# Side-chain recognition between a minibinder and a bS18 acetyltransferase

The target was [ribosomal protein bS18]-alanine N-acetyltransferase from Actinomycetota.

Target sequence: MPIEDAAYPTSWSRRVFEGELDQTRSGSRHYLAALIGRRVIGYAGLWIVRDPDGDQAHVTNVVVADEHRRQGVATELMLALAREALDRGCVAWTLEVRASSEGAQALYRRFGFVPAGVRKRYYDHAEDAIVMWCHDIQTPEYRARLEELAP

Starting minibinder: DLEDFYEDFYEYLDENDEISEEEFDEMWKEYKEAKKKEYGKDDSDFPFNEKTYKEFKRMMRLQFAIRRHPPPQ

Co-folded model of the target and the binder:
Amino acid sequence: MPIEDAAYPTSWSRRVFEGELDQTRSGSRHYLAALIGRRVIGYAGLWIVRDPDGDQAHVTNVVVADEHRRQGVATELMLALAREALDRGCVAWTLEVRASSEGAQALYRRFGFVPAGVRKRYYDHAEDAIVMWCHDIQTPEYRARLEELAP
Amino acid sequence: DLEDFYEDFYEYLDENDEISEEEFDEMWKEYKEAKKKEYGKDDSDFPFNEKTYKEFKRMMRLQFAIRRHPPPQ
């Protein structure tokens, strides 16, 4: 994908690079960016993890530059991640979100994520994370949901 | 429902970092037996079934993968 080449980091810390090689054997990592011209205004990451009962995707981050918030950038990034997860055959996907991030939680609920649990003091050893899951994404119903979210 | 199981599963991970297949199956069986008493003879609505068991096993295995291959910062 052309946008991935432009958006993905070309160098990581030595530690992180070694971890990604191991993850290539057990799954794959994908990075997407939203751009205006050549300027990055948001990015998102997806980790697809192999599983004998169905591969699963983990949203590792979704970040939008402050000056471009509430302009649909996060929705577009999430749509692209969802399509990648579907194209890769994932049966479910998951994410963590700060308990204080009501706007992000609302967005994820529109994508079919539901709260599943809480990881205590997950962020900076201080703020709880809400774990959200979305199962059964390889269904016509879920594809219809994504179509409703698309512009 | 499955909310109490979700809560205990993630609390267990926070306290113990991992859960073995045997520990998971014991927790699942315990909740399944406790909840079975609340449901009638028709088990069609019973939330502890093969589909949800597989969902939770996948969730458990994802946590193992995350710990061995944490996402980059």
């Amino acid at each position: 994908m052309p946008i991935e080449d432009a958006a993905y980091p070309t160098s990581w810390s030595r530690r992180v690079f070694e971890g990604e090689l191991d993850q290539t054997r057990s799954g794959s990592r994908h990075y997407l960016a939203a751009l205006i011209g050549r300027r990055v205004i948001g990015y998102a990451g997806l980790w697809i993890v192999r599983d004998p009962d169905g591969d699963q995707a983990h949203v590792t981050n979704v970040v939008v530059a402050d000056e471009h918030r509430r302009q649909g950038v996060a929705t577009e990034l999430m749509l692209a991640l969802a399509r990648e997860a579907l194209d890769r055959g994932c049966v479910a996907w998951t994410l963590e979100v700060r308990a204080s991030s009501e706007g992000a939680q609302a967005l994820y609920r529109r994508f079919g994520f539901v709260p599943a649990g809480v990881r205590k003091r997950y962020y900076d050893h201080a703020e709880d994370a809400i774990v959200m899951w979305c199962h059964d994404i390889q269904t016509p119903e879920y594809r219809a949901r994504l179509e409703e979210l698309a512009p | 429902d499955l909310e109490d199981f979700y809560e205990d599963f993630y609390e267990y991970l926070d306290e113990n970092d991992e859960i073995s297949e045997e520990e998971f199956d014991e927790m699942w069986k315990e909740y399944k037996e406790a909840k079975k008493k609340e449901y009638g003879k028709d088990d069609s609505d019973f939330p502890f079934n093969e589909k949800t068991y597989k969902e939770f096993k996948r969730m458990m295995r994802l946590q193992f993968a995350i710990r061995r291959h944490p996402p980059p910062q």

All structures and binding outcomes were predicted from computer-generated interfaces, and none was measured.

## Round 1: E7D, E55Y and P72E

E7D, E55Y and P72E left the binder's predicted hold on the target looser. In the starting binder, E7 grazed target A116, E55 lay against target H135 near the like-charged D136, and P72 rested on target R29. The variant could not be placed reliably, so contacts did not explain the loss. The starting design remained the parent sequence.

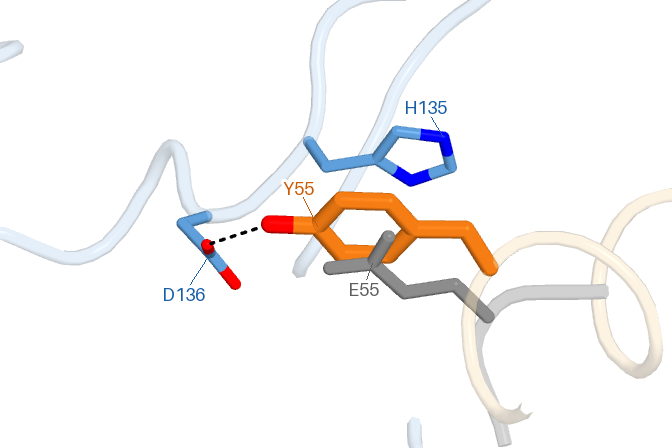
E55Y beside target H135 and D136, with the old side chain gray, the new one orange and target residues blue. The close-ups each come from a single predicted structure, whose polar contacts are dashed; the text follows the consensus of the predictions, so the two can differ.

## Round 2: K51L, Q63N and I66M

For K51L, Q63N and I66M, the predicted consequence was much worse binding. Binder K51 had formed a salt bridge with target D136, Q63 had hydrogen-bonded to target R119, and I66 had sat against target W47 and H58. Leucine could not preserve the ion pair, and asparagine had less reach than glutamine. Without a dependable model these remained possible causes only, and the mutations were dropped.

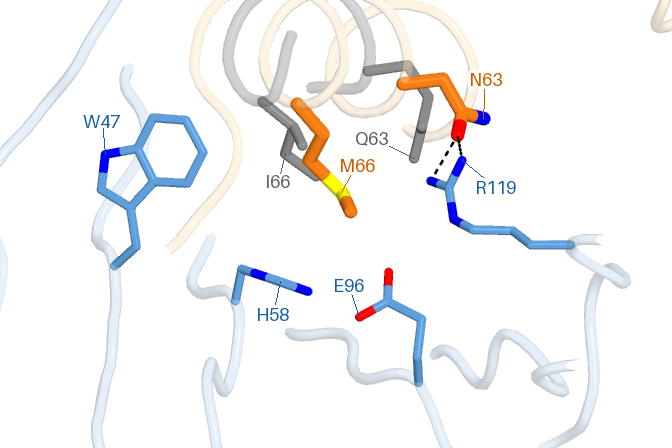
I66M and Q63N with target W47, H58, E96 and R119.

## Round 3: R58F and R61N

After R58F and R61N, computed affinity was greatly reduced, and the parent sequence stood. Binder R58 had nestled against the target's acidic loop, hydrogen-bonding to the D53 backbone and nearby Q56, while R61 formed salt bridges with target D51 and D53. No trustworthy pose emerged, but neutral replacements probably suited this negatively charged surface poorly.

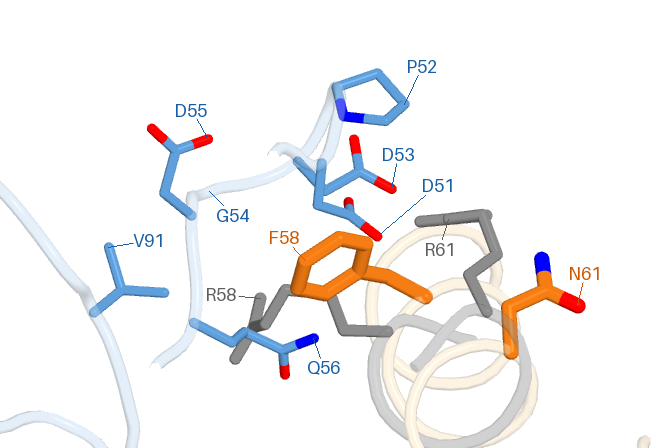
R58F and R61N, overlaid on the parent pose, beside target D51 through Q56 and V91.

## Round 4: E55R and L62M

The variant with E55R and L62M was predicted to gain affinity. Binder R55 kept the contact with target H135 and replaced a like-charge encounter with target D136 by a salt bridge, while binder K51 gave up its own bridge to that aspartate.

Binder L62 had touched target V49 and W133. The longer, more flexible methionine also reached target Q56, A57, H58 and T94. Charge matching, fuller packing or both could have produced the gain, and the variant became the parent sequence.

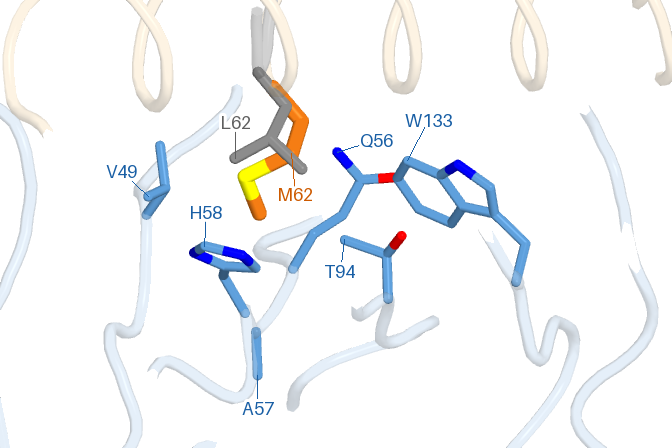
L62M among target V49, Q56, A57, H58, T94 and W133.

## Round 5: A65L and P70Y

With A65L and P70Y, the modelled binder appeared to bind more tightly. P70, in the binder's tail, had only brushed target R29. Tyrosine hydrogen-bonded to that arginine and lay against target W47, H58 and T60, while its backbone bonded to target R119 and Y122. Binder P72 and Q73 also engaged target Y122.

Binder L65 touched target W47, where alanine had also touched V49. The contacts suggested that a ring with a polar tip helped anchor the tail, although neither mutation was tested alone. Both were carried forward.

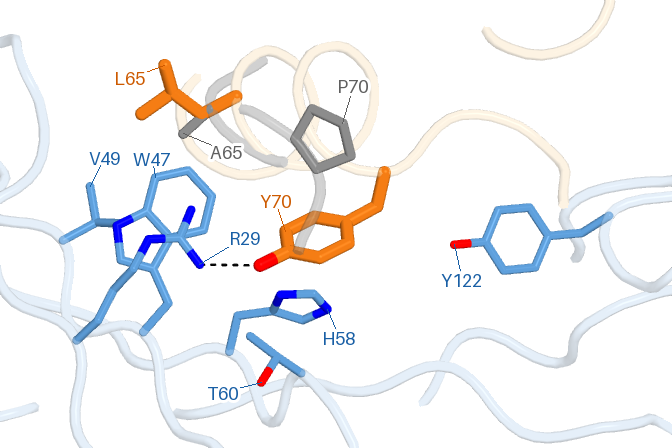
P70Y and A65L with target R29, W47, V49, H58, T60 and Y122.

## Round 6: R61W and Y70R

Due to R61W and Y70R, the predicted interaction was severely undermined, and neither was kept. Tryptophan removed the charge that had paired with target D51 and D53, and arginine put a positive charge where the binder had met target R29. Either might have been costly, but the variant's placement was too uncertain to tell.

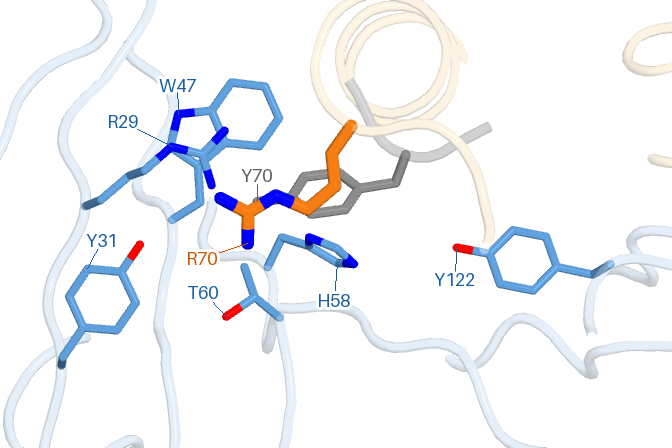
Y70R near target R29, W47, H58, T60 and Y122.

## Round 7: Y10I and P47A

Y10I and P47A loosened the computed grip relative to the parent sequence and were discarded. Y10, on the binder's first helix, had covered target A116, G117 and V131 and hydrogen-bonded to target W133. Isoleucine retained only the G117 contact. Binder loop position 47 had no lasting target contact in either form, so losing the ring and hydroxyl seemed the likelier cause.

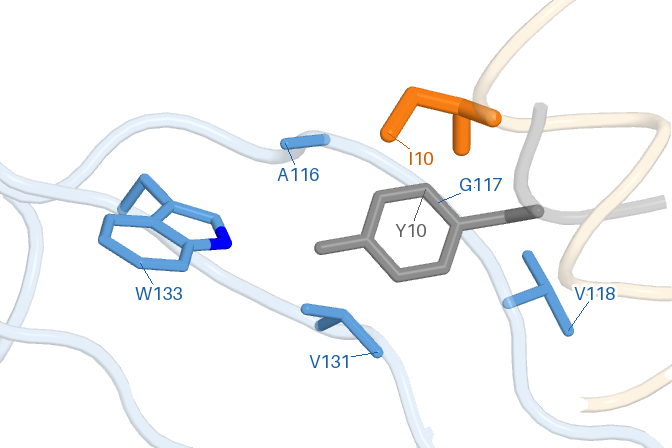
Y10I beside target A116, G117, V131 and W133.

## Round 8: D14E, I66K and P71I

For D14E, I66K and P71I, the modelled result was far poorer binding. Binder E14 traded contacts with target K120 for a salt bridge to R119. Binder K66 exchanged target H58 for W47 and paired with target E96, but also approached the positive R119. In the tail, I71 lost proline's faint target contacts.

Binder R67 also came away from target R119, and H69 from target W47. The new ion pairs apparently could not offset repulsion and lost packing, and the parent sequence was retained.

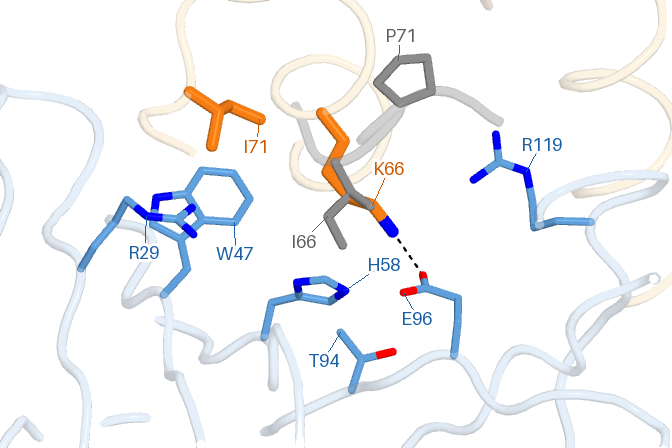
I66K and P71I with target R29, W47, H58, E96 and R119.

## Round 9: Y6N, Q63E and I66L

After Y6N, Q63E and I66L, predicted affinity improved. Binder Y6 had leaned on target A116 and hydrogen-bonded to target H135, whereas the smaller asparagine bonded to the A116 backbone. Binder L66 kept target H58 and added W47, plausibly because leucine's shape fitted those rings better. Binder E63, like the glutamine before it, only skimmed the target. No single mutation could be credited, and all three entered the parent sequence.

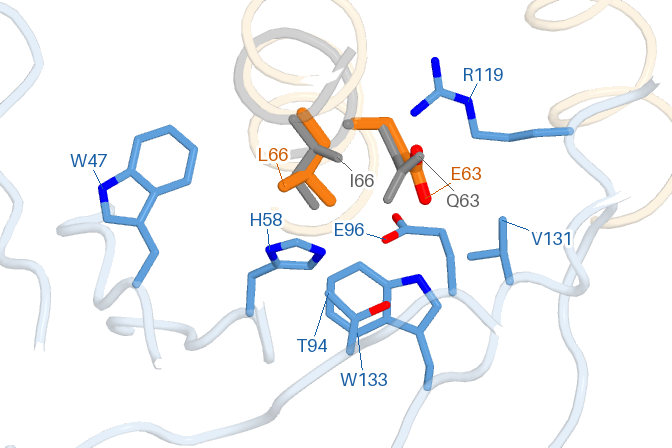
I66L and Q63E with target W47, H58, T94, V131 and W133.

## Round 10: Y12F, D25H and E63Q

The variant bearing Y12F, D25H and E63Q was expected to lose considerable affinity and was set aside. Binder positions 12 and 25 made no persistent target contact before or after. Q63 gained a hydrogen bond to target T94 and contact with V131, but the pose shifted and binder Y10 lost its packing against target A116, G117 and V131. That loss may have outweighed the local gain, though what prompted the shift was unclear.

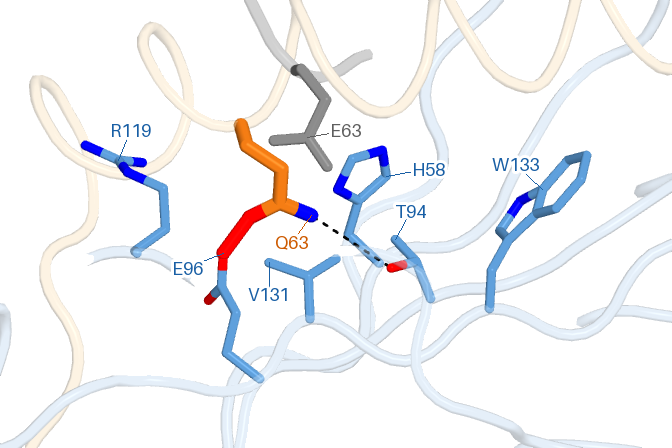
E63Q near target T94, R119, V131 and W133.

## Round 11: Y10V and H69E

With Y10V and H69E, the binder appeared much more weakly bound in the prediction. Binder E69 stayed against target W47 and added a salt bridge to R29. Valine, however, held none of the tyrosine's contacts, and binder D14 let go of target K120. Loosening of the first helix probably dominated, and neither mutation was adopted.

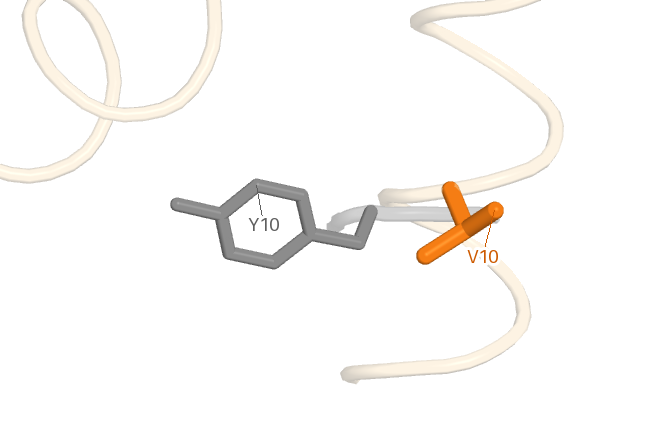
Y10V, with the parent binder overlaid on the new pose and no target residue near enough to draw.

## Round 12: E7A, Y10V and E63Q

Owing to E7A, Y10V and E63Q, the computed interaction was weakened, leaving the parent sequence in place. Binder position 7 had no stable target contact either way, and position 63 remained marginal. V10 reached only target G117, binder D14 again lost target K120, and Q73 lost a backbone hydrogen bond to target D124. Valine again seemed too small to replace tyrosine.

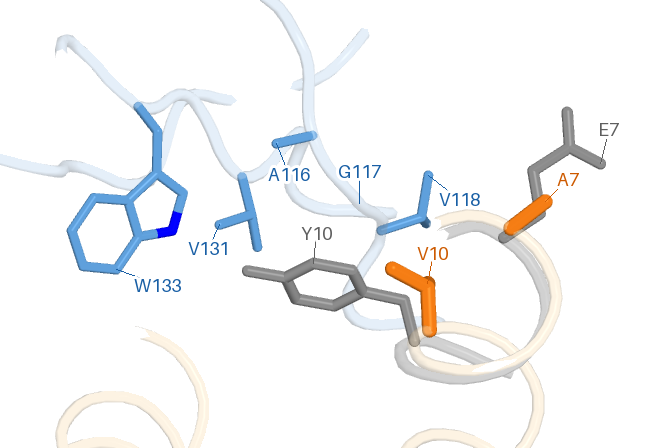
Y10V and E7A with target A116, G117, V131 and W133.

## Round 13: R58Q, R61E and P72K

R58Q, R61E and P72K left the predicted hold far looser and were not retained. Binder Q58 still hydrogen-bonded to the acidic loop but lost arginine's packing against target G54, Q56 and V91. Binder E61 replaced the salt bridges with a like charge beside target D51. In the tail, K72 stayed on target Y122 and bonded to the K120 backbone. As in round 3, removing positive charge opposite the acidic loop was a likely cause.

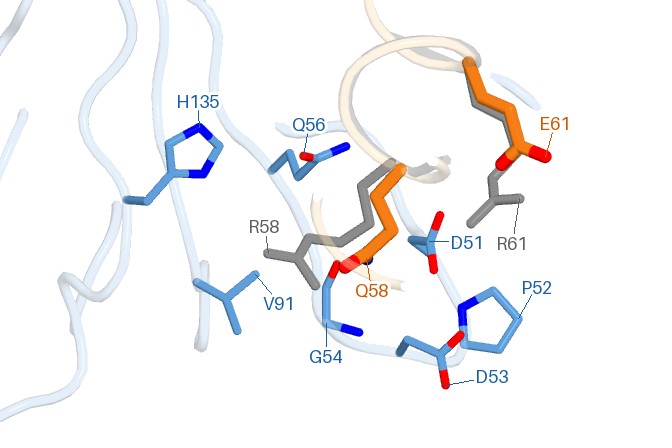
R58Q and R61E facing target D51, P52, D53, G54, Q56 and V91.

## Round 14: Y10V and E63Q

For Y10V and E63Q, the computed consequence was a steep decline in binding, and the pair was dropped. Binder V10 made no sustained target contact, D14 lost target K120, and position 63 still only grazed the surface. This variant differed from that of round 12 only in lacking E7A, yet fared worse. Contacts at binder position 7 did not explain the difference.

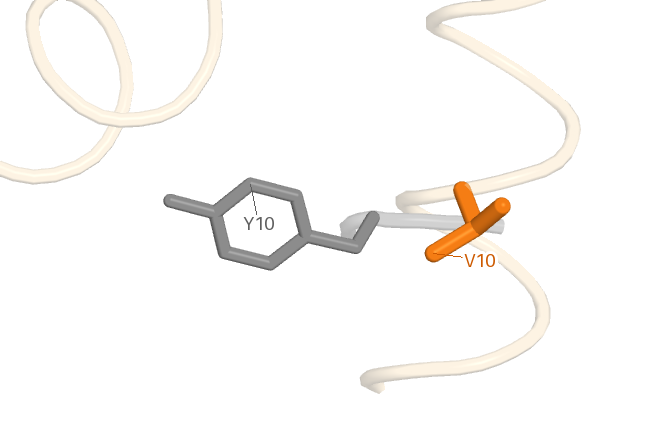
Y10V, with the earlier binder superimposed on the new pose and no target residue within drawing range.

## Round 15: D14K, P72M and Q73L

Following D14K, P72M and Q73L, expected affinity fell sharply, and the parent sequence stood. Binder D14 had hydrogen-bonded to the backbone of target K120, P72 had rested on target Y122, and Q73 had made backbone hydrogen bonds with target Y122, D124 and H125. Lysine may have been repelled near target R119 and K120, or the tail disturbed, but no reliable pose was available to decide.

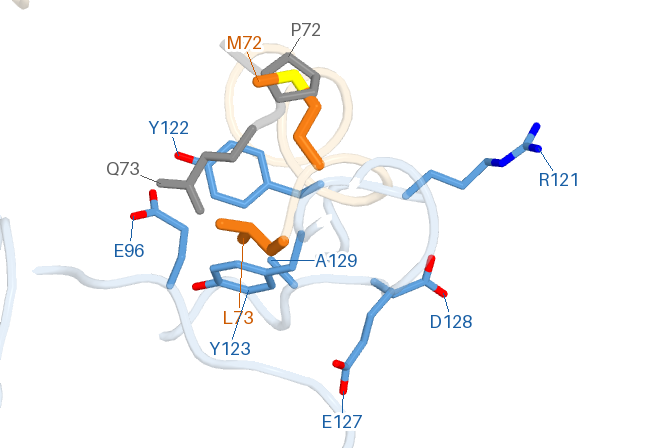
Q73L and P72M, overlaid on the parent pose, near target R121, Y122 and Y123.

## Round 16: K54R, R55E and P72A

The variant with K54R, R55E and P72A was predicted to lose much affinity and was discarded. Binder R54 and A72 preserved contact with target D53 and Y122, respectively. Binder E55 still touched target H135, but turned the salt bridge with D136 into a like-charge encounter. This reversal of the round 4 charge change was a plausible cause, although binder Y10 and D14 also lost hydrogen bonds to the target.

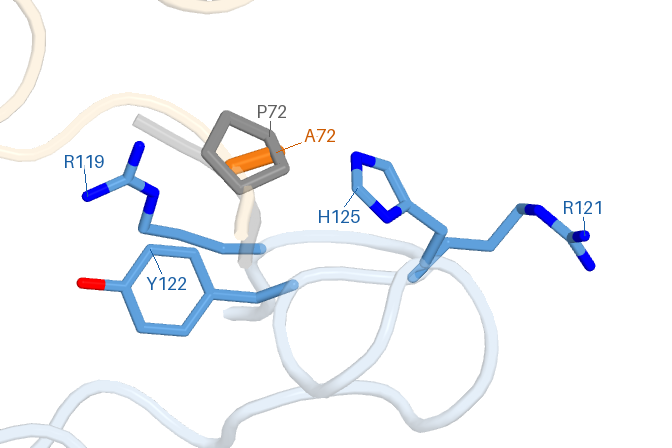
P72A with target R119, R121, Y122 and H125.

## The design with Y6N, E55R, L62M, Q63E, A65L, I66L and P70Y

The best design combined the mutations of rounds 4, 5 and 9. Its interface was modelled with confidence, and its predicted binding was far better than that of the starting design.

Final sequence: DLEDFNEDFYEYLDENDEISEEEFDEMWKEYKEAKKKEYGKDDSDFPFNEKTYKRFKRMMRMEFLLRRHYPPQ

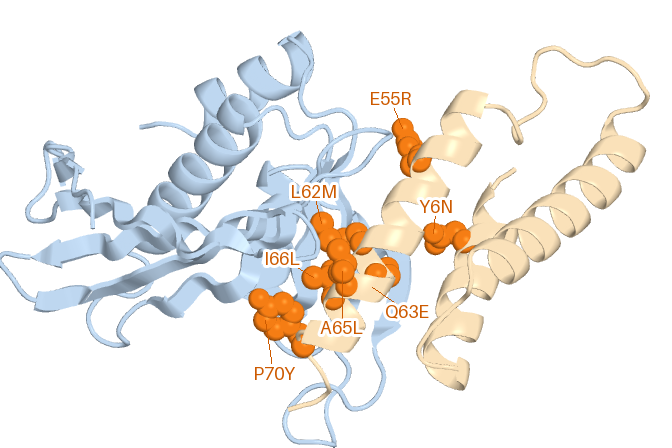
The whole final complex, with the target pale blue, the binder pale orange and side chains that differ from the start as orange spheres.

## What the predictions favored

Along the binder's third helix, the predictions favored arginines facing acidic target residues: R55 at target D136, and R58 and R61 at the target's D51 to D53 loop. They favored hydrophobic side chains over the target's strands, with M59 and M62 on target W133, and L65 and L66 on target W47.

Tyrosines appeared to anchor the flanking segments, Y10 across target A116, G117 and V131, and Y70 among target R29, W47 and H58. Short polar side chains at binder positions 6 and 14, and the backbone of Q73, supplied hydrogen bonds to the target backbone. Glutamate was the preferred choice at binder position 63, though its slight contacts did not show why.

Because mutations came in groups, these preferences remained inferences. The predictions argued against shrinking binder Y10, removing the positive charges at binder positions 55, 58 and 61, or introducing them at 14, 66 and 70. They also argued against accepting a new salt bridge at the expense of established packing.